The target is a bacterial EF-hand domain-containing protein.

Target sequence: MEQEMFAVLNRQRQENEQRELLACNDSTVQFGLTLTAEDAAELTAARNETLKKYERVEFGRGMLDRLVLTFCDSEYISQDEYPDTLAALQEIFYKFKNESNDMLTDTELLNFMKEQFEEVCRGDLDYLADTCLERFTRAVRAGYRGYESSDGLGDYEQFSEEQRWDKELYLQVLHDLCWS

Starting minibinder: MSLEEKVNILYRQVEKMIEQLDEIEEEDIDEVIEVTELAIKVSKEKIKGTKELLKEVSDEEEIRELRRQLNMLKAQLKVLEELYEILMEARARL

Co-folded model of the target and the binder:
């Protein structure tokens, strides 16, 4: 019963994500980059394999549509390479999260990857995955946090201890961040 | 607790709130939204004050420290603004 319920919910999430990916075409067509329904299905399947490979679970909106919208204006991505590039960026994203021990939020990491992809790598995914990761990990271990952040999900899922939403913890931490 | 730890806690609690949205009372999410908006205003005032101090300081080490603080405050503001947008989206679904 419980395993069957999770399987149904997971399938519904995958179907919704495919639909959301295709809806991104409305935004990306102006840059000449679109996905077919087959592309969306293949990317969703690749995401599931990547999450399994890096022992990750995604909640909420997922990273695929954010990757699409973040990278759609890049001059270093061609239509012919677009689905493959997105799959590679997704794998690099989770590789970075694991190698950095989740020292950055999802948005901080996404912003870092976009900056490196455009400014340093000029579209070279191997350089991003290898050389930029080494520099990133070294900087993060040294305590550097100069990157922008956003709505990313943290790494608390790795500890597998489920906690209910804690309004008082949120308010206390927010107060400590901004007023102390 | 480090800046990173605080930021991670904030994002995780918003994630949990979204996962449990059908169990969340409007008054609780409204309180969270209100305080987050106030934190954004406070952060913007701190950024403004730091920029004004930079105009008055001539010592190189003080300038470097103030710029480091300014970069940290800008990063914090971006986090708060994104948390606010997520909270407002979640509230609209209630």
């Amino acid at each position: 019963m419980e395993q069957e319920m999770f399987a149904v919910l997971n399938r519904q999430r995958q179907e919704n994500e495919q639909r959301e990916l295709l809806a991104c075409n409305d935004s990306t067509v102006q840059f000449g980059l679109t996905l077919t329904a087959e592309d969306a299905a293949e990317l969703t399947a690749a995401r599931n394999e990547t999450l399994k490979k890096y022992e990750r679970v995604e909640f909420g909106r997922g990273m695929l549509d954010r990757l699409v919208l973040t990278f759609c204006d890049s001059e270093y991505i061609s239509q012919d390479e677009y689905p493959d590039t997105l799959a590679a960026l997704q794998e690099i994203f989770y590789k970075f999260k694991n190698e950095s021990n989740d020292m950055l939020t999802d948005t901080e990491l996404l912003n870092f990857m976009k900056e490196q992809f455009e400014e340093v790598c000029r579209g070279d995914l191997d350089y991003l995955a290898d050389t930029c990761l080494e520099r990133f990990t070294r900087a993060v271990r040294a305590g550097y946090r100069g990157y922008e952040s956003s709505d990313g999900l943290g790494d608390y899922e790795q500890f597998s201890e489920e906690q209910r939403w804690d309004k008082e913890l949120y308010l206390q931490v927010l107060h400590d961040l901004c007023w102390s | 607790m480090s800046l990173e730890e605080k930021v991670n806690i904030l994002y995780r609690q918003v994630e949990k709130m979204i996962e449990q949205l059908d169990e969340i009372e409007e008054e609780d999410i409204d309180e969270v939204i209100e305080v987050t908006e106030l934190a954004i205003k406070v952060s913007k005032e701190k950024i403004k004050g730091t920029k004004e101090l930079l105009k008055e300081v001539s010592d190189e080490e003080e300038i470097r420290e103030l710029r480091r603080q300014l970069n940290m405050l800008k990063a914090q503001l971006k986090v708060l603004e994104e948390l606010y947008e997520i909270l407002m989206e979640a509230r609209a679904r209630l």

All structures and binding outcomes here are computed predictions, not measurements.

## Step 1: Positions 3, 15, 44 and 76

After L3→V, E15→R, K44→E and Q76→S, how well does the binder bind? Probably better, and this becomes the working design. In a shifted pose, R15 on the first helix forms salt bridges to the target's E2 and E55, which glutamate could not do. V3 settles against target L177 as S76 lets go of it, while position 44 stays off the interface. No single edit can be credited.

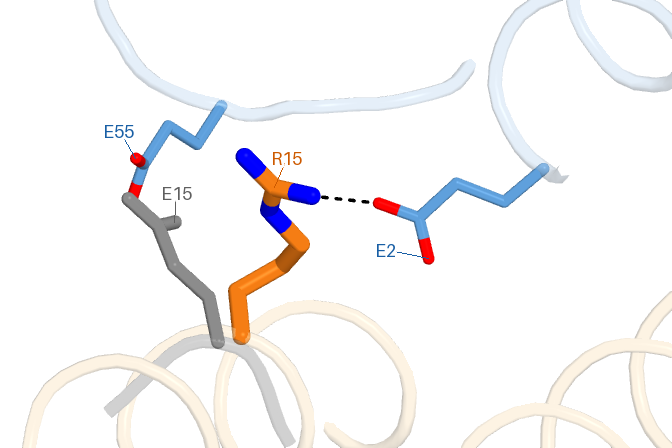
E15→R near target E2 and E55, the old binder overlaid on the new pose, with the old side chain gray, the new orange and target residues blue. Throughout, dashed lines are the polar contacts of just the one model drawn; the text follows the consensus of the predictions, so the two can differ.

## Step 2: Positions 5 and 11

Would E5→L with Y11→I bind better or worse? Better, the prediction says, and both carry forward. I11 keeps tyrosine's contact with target V57 and exchanges E55 for F6, a more hydrophobic partner. L5 gives up a hydrogen bond to the backbone of target D106 and rests against D102.

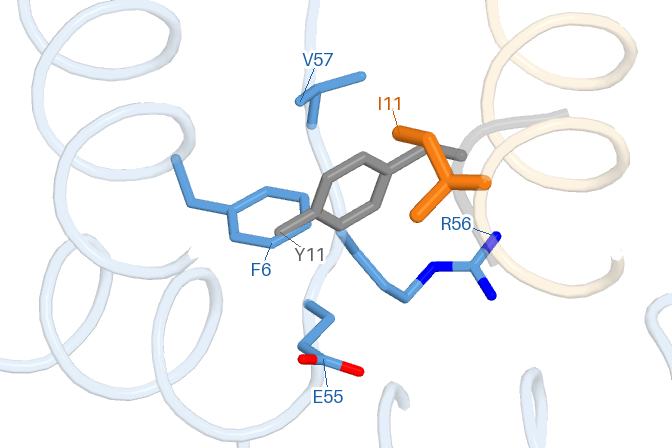
Y11→I beside target F6, E55, R56 and V57.

## Step 3: Position 13

How does Q13→M compare with the working design? It probably outperforms it, and is kept. Glutamine made backbone hydrogen bonds with target W165 and D166. Methionine loses these but lies against both residues, plus Q163, L169 and Y170, suggesting that this site rewards nonpolar packing.

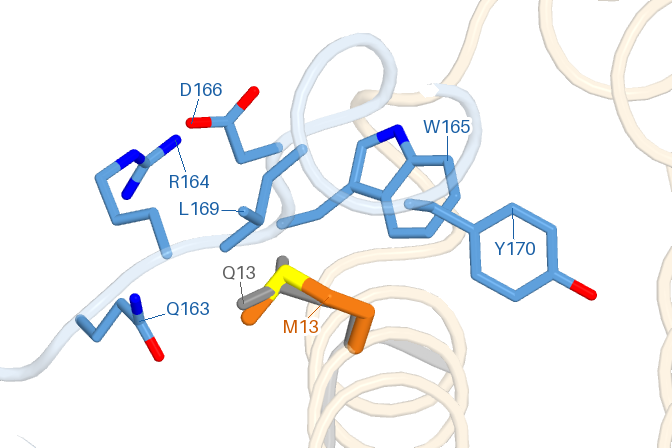
Q13→M among target Q163, W165, D166, L169 and Y170.

## Step 4: Positions 15 and 32

If built, would R15→K with V32→R beat the working design? Probably not; it falls far short, with no reliable placement on the target. R15 paired with target E55, and V32, on the second helix, nestled against W165, K167 and Y170. Arginine may be too bulky and positive there.

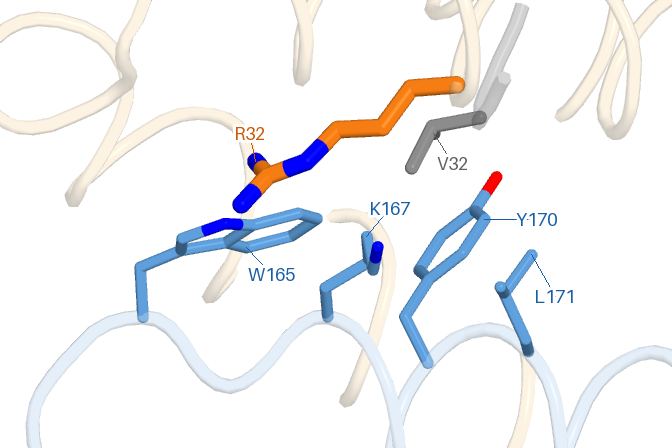
V32→R overlaid on the earlier pose, near target W165, K167, Y170 and L171.

## Step 5: Positions 12 and 24

Do R12→Q and I24→Y reduce affinity? Yes, predicted affinity drops sharply. R12 made a salt bridge with target D102 and hydrogen bonds with N101 and Q163; in a shifted pose, neutral Q12 meets F159 instead. Loop residue 24 retains target W165, so the contacts point more toward position 12.

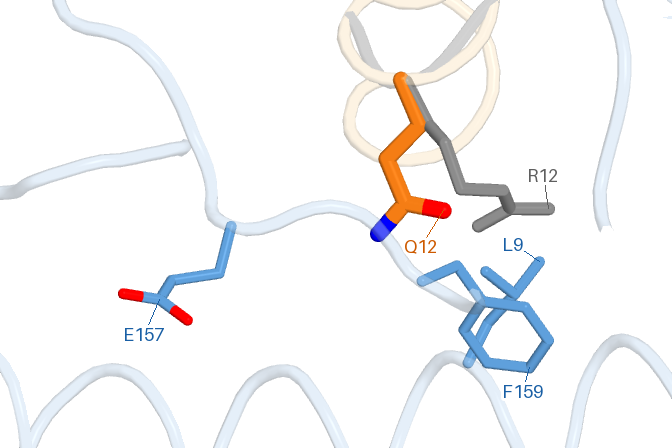
R12→Q near target L9, E157 and F159, the old binder overlaid on the new pose.

## Step 6: Positions 8 and 13

Would N8→E with M13→R leave binding unaffected? No, it is expected to fall steeply, and no dependable complex emerges. N8 touched target R56 and hydrogen-bonded to the V57 backbone, while M13 lay against L169 and Y170. Either added charge could disrupt that fit.

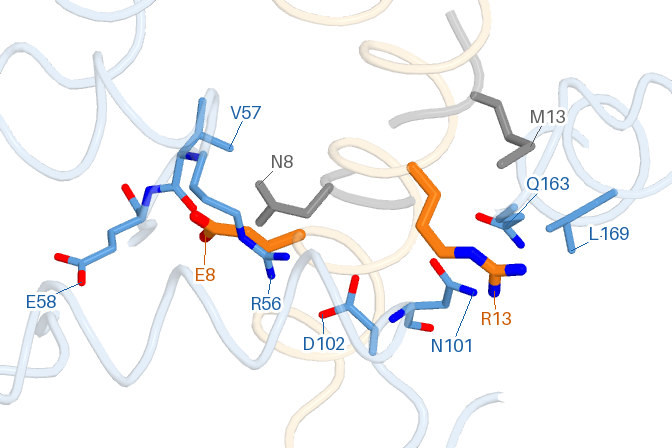
M13→R and N8→E overlaid on the earlier pose, near target R56, V57, D102, Q163 and L169.

## Step 7: Positions 5 and 80

How well does the binder bind after L5→E and L80→M? Probably far better, making this the working design. The restored E5 leaves target D102, touches T105 and regains its hydrogen bond to the D106 backbone, despite their like charges. On the third helix, M80 keeps target L174 and trades L177 for C178. Either edit could drive the gain.

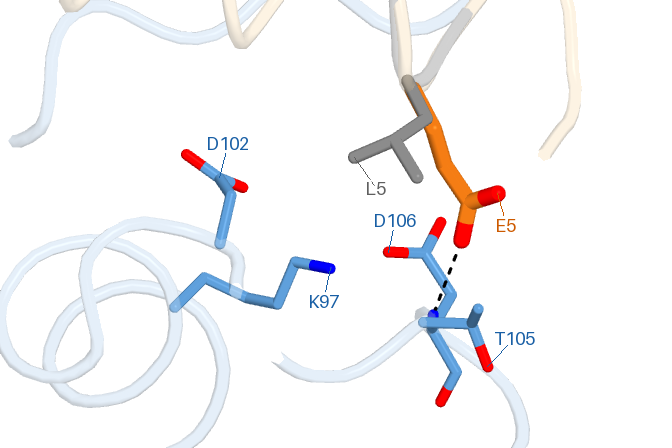
L5→E near target K97, D102, T105 and D106.

## Step 8: Positions 8 and 32

Is N8→E with V32→M a better or worse binder? Much worse, by prediction. E8 abandons target R56 and V57 for a salt bridge with the target's R13, while M32 keeps valine's partners. The pose shifts, and binder E4 loses target E58 and F59. The new salt bridge apparently cannot compensate.

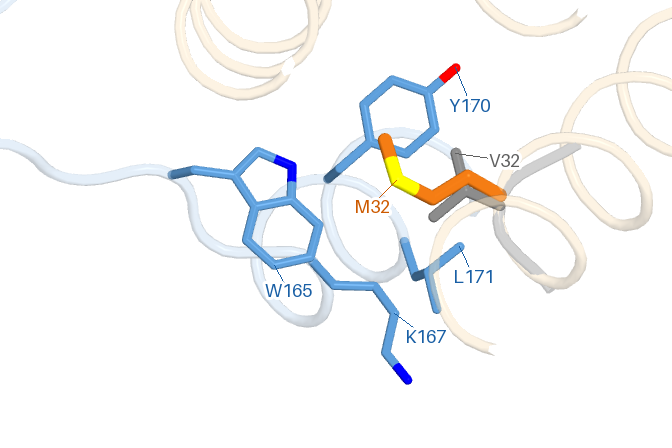
V32→M near target W165, K167, Y170 and L171, the old binder overlaid on the new pose.

## Step 9: Position 80

How does M80→Y measure up? It probably underperforms by a wide margin. Tyrosine keeps target L174 and C178 and adds L177, so its contacts do not explain the drop. Its rigid ring may fit less comfortably than flexible methionine or smaller leucine.

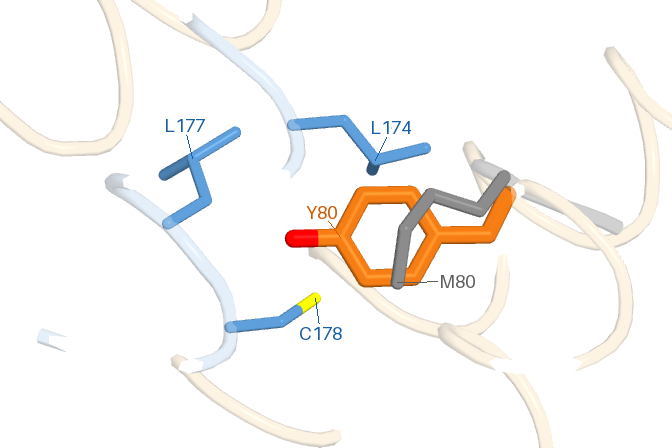
M80→Y beside target L174, L177 and C178.

## Step 10: Positions 11 and 15

Would I11→Y with R15→E beat the working design? Probably not, by a long way. I11 lay against target M1, F6 and V57, and R15 paired with E55. Both starting residues, once restored, lack steady target contacts, and the pose shifts. A hydrophobic anchor and a charge pair disappear together.

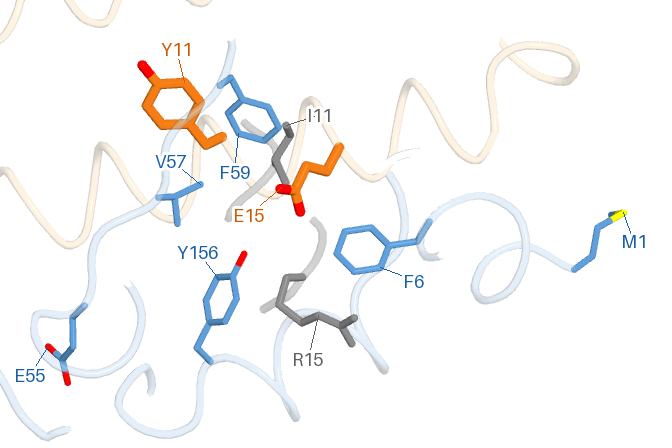
I11→Y and R15→E with target M1, F6, E55, V57, F59 and Y156.

## Step 11: Positions 16 and 75

Do K16→N and A75→N lower affinity? Yes, modelled affinity falls greatly. N16 keeps lysine's partners and adds hydrogen bonds to the backbone of target E162 and R164. N75 loses alanine's contact with target F59, as do binder V3 and E4 in the shifted pose. A polar amide may suit that ring poorly.

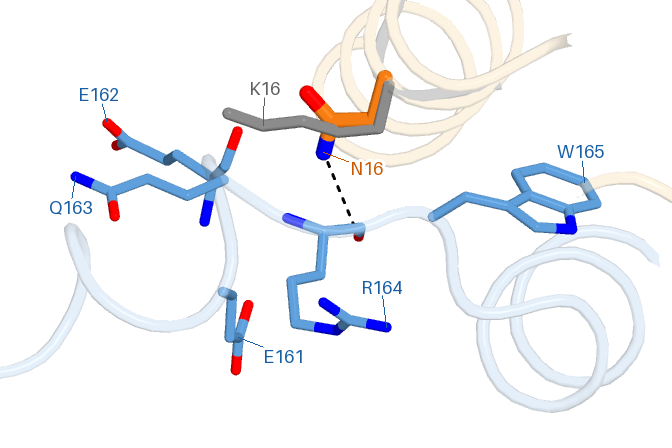
K16→N beside target E161 to W165, the old binder overlaid on the new pose.

## Step 12: Positions 8, 9, 31 and 83

Is binding unchanged by N8→D, I9→V, E31→R and L83→N? No, a large drop is predicted, with a shifted pose. D8 loses target R56 and V57, the shorter V9 loses D102, and R31 forfeits the salt bridge to K167. N83 gains a hydrogen bond to target Y170, apparently too little to offset these losses.

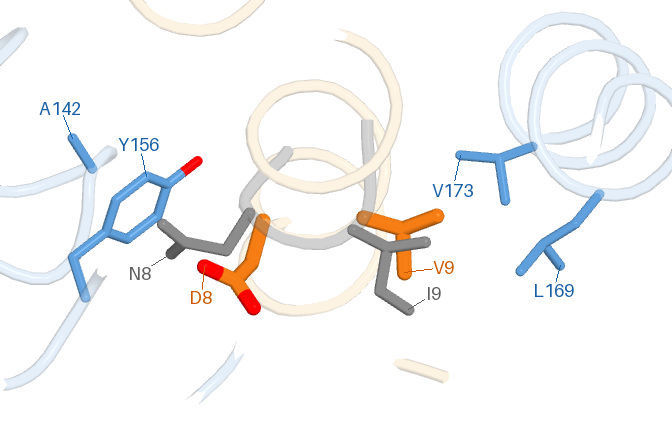
I9→V and N8→D with target A142, Y156, L169 and V173, the old binder overlaid on the new pose.

## Step 13: Position 14

After V14→S, how well does the binder bind? Probably less well. Valine touched target M1 and Y170, whereas serine only grazes Y170. The smaller, polar side chain likely leaves this hydrophobic spot underfilled.

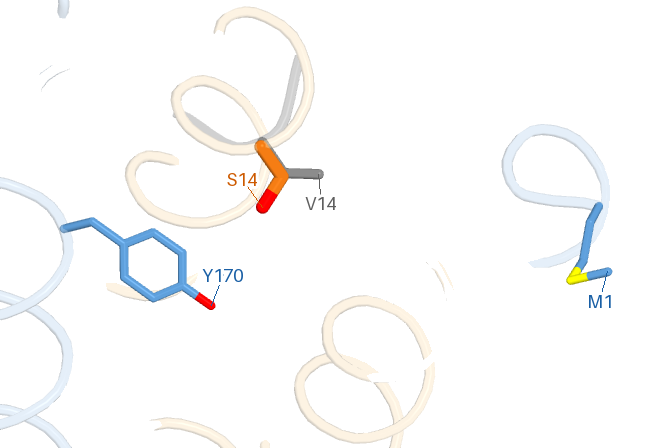
V14→S near target M1 and Y170.

## Step 14: Positions 5, 18, 38 and 82

Do E5→D, I18→F, L38→V and E82→L help or hurt? They are predicted to hurt badly. The shorter D5 loses target T105 and the D106 backbone hydrogen bond, yet stays near D106's negative charge. F18 loses isoleucine's contact with target M1. Positions 38 and 82 keep their partners.

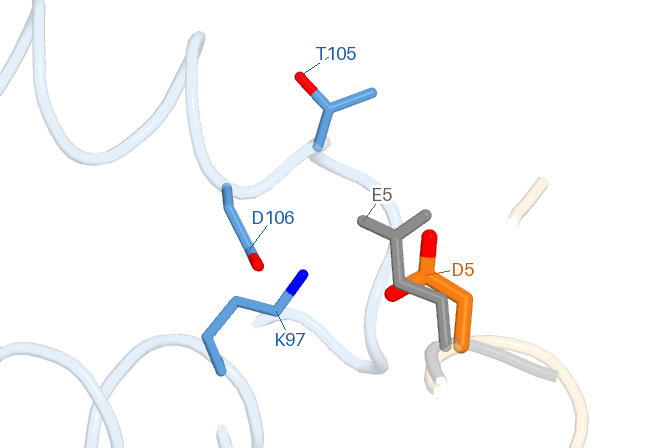
E5→D near target K97, T105 and D106.

## Step 15: Positions 5 and 18

How does E5→K with I18→M compare? It probably trails the working design by far. K5 avoids the like-charge clash but leaves target T105 and D106, hydrogen-bonding to the D102 backbone instead. M18 loses target M1. With both positions changing again, their effects remain entangled.

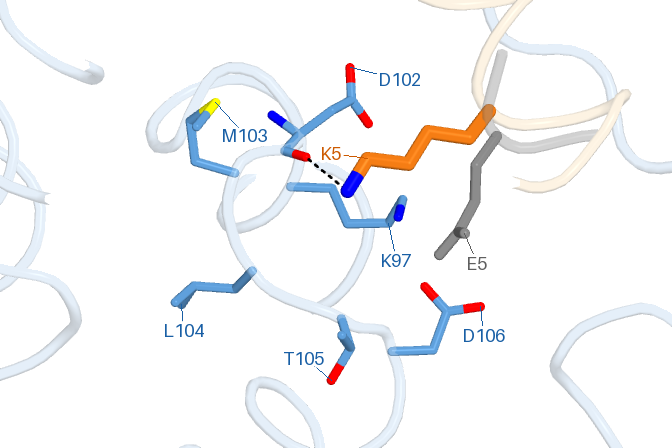
E5→K near target K97 and D102 to D106.

## Step 16: Positions 43 and 79

Would S43→D with V79→E come out ahead? Probably not; it falls far behind. Position 43 only brushes target C178 either way. V79 touched target L9 and F59, but E79 keeps just F59, and a charge beside that ring is plausibly costly.

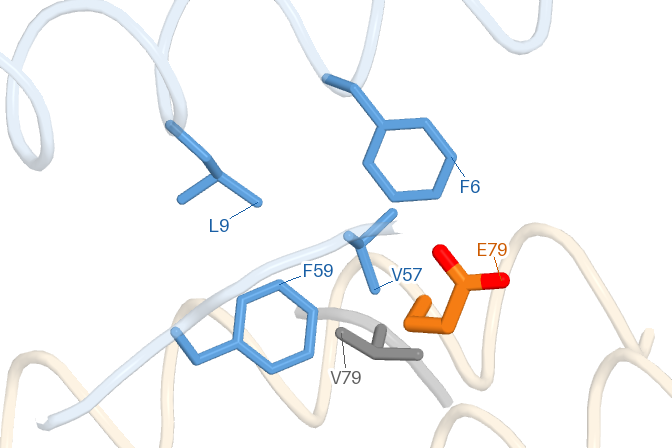
V79→E near target F6, L9, V57 and F59.

## Step 17: Positions 11 and 15

Do I11→Y and R15→Q weaken binding? Yes, considerably, according to the prediction. The pose shifts, and the contacts these positions made with target M1, F6, E55 and V57 vanish. Glutamine is neutral, so repulsion at position 15 is unlikely to be the whole explanation for step 10.

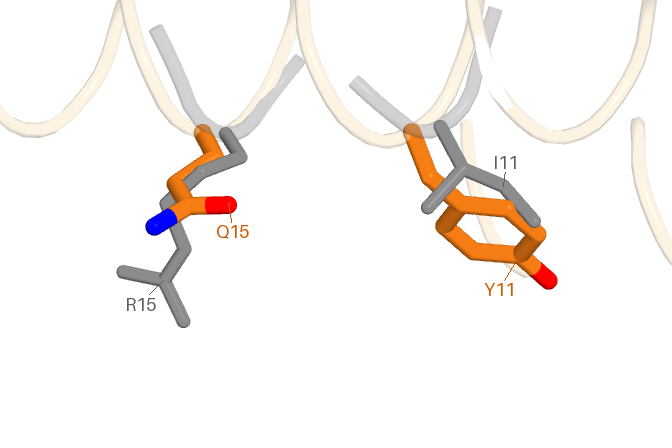
I11→Y and R15→Q, the old binder overlaid on the new pose, with no target residue close enough to draw.

## Step 18: Positions 4 and 32

Would E4→D with V32→K leave binding as it is? No, it is expected to drop heavily, and the binder cannot be placed with confidence. E4 touched target E58 and hydrogen-bonded to the F59 backbone, which aspartate may not reach. K32 would put a positive charge beside target K167.

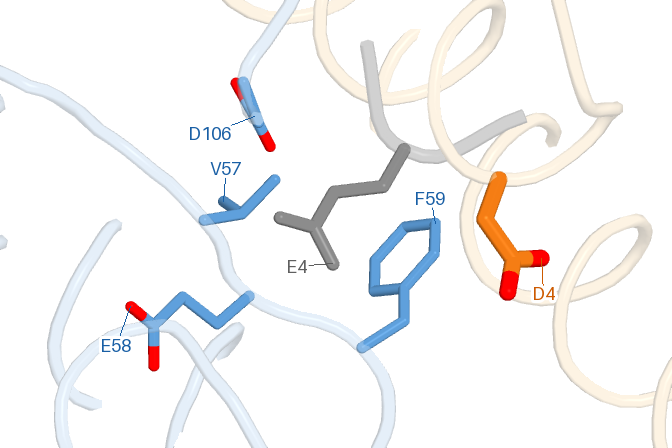
E4→D overlaid on the earlier pose, near target V57, E58, F59 and D106.

## What this target wants

The best design comes from step 7 and is predicted to bind far better than the start. It carries L3→V, Y11→I, Q13→M, E15→R, K44→E, Q76→S and L80→M.

Final sequence: MSVEEKVNILIRMVRKMIEQLDEIEEEDIDEVIEVTELAIKVSEEKIKGTKELLKEVSDEEEIRELRRQLNMLKASLKVMEELYEILMEARARL

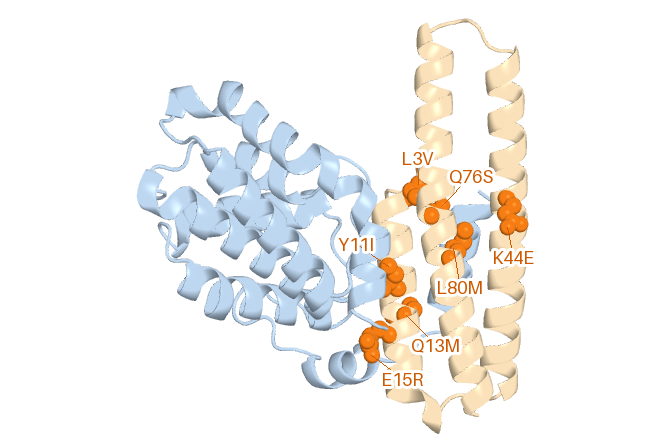
The final complex, target pale blue and binder pale orange, with side chains that differ from the start as orange spheres.

The predictions favor nonpolar side chains against the target's W165 to W179 stretch. Single edits support methionine over glutamine at binder position 13, valine over serine at 14, and methionine over tyrosine at 80. Binder I9, L10, V32, V35, L38, A39 and V42 cover the same stretch.

Evidence elsewhere comes from combined edits and is less certain. It favors aliphatic residues at binder positions 11, 18, 75 and 79, facing target M1, F6, L9, V57 and F59. Binder E4, E5 and N8 supply hydrogen bonds to the target backbone, R15 pairs with target E55, and E31 with target K167. Arginine also appears preferable to glutamine at position 12.

The predictions discourage shortening E4 or E5, making position 8 acidic, enlarging V32, and putting charges at 13 or 79. An added contact is no guarantee of stronger predicted binding, especially when the binder shifts away from target E58 and F59.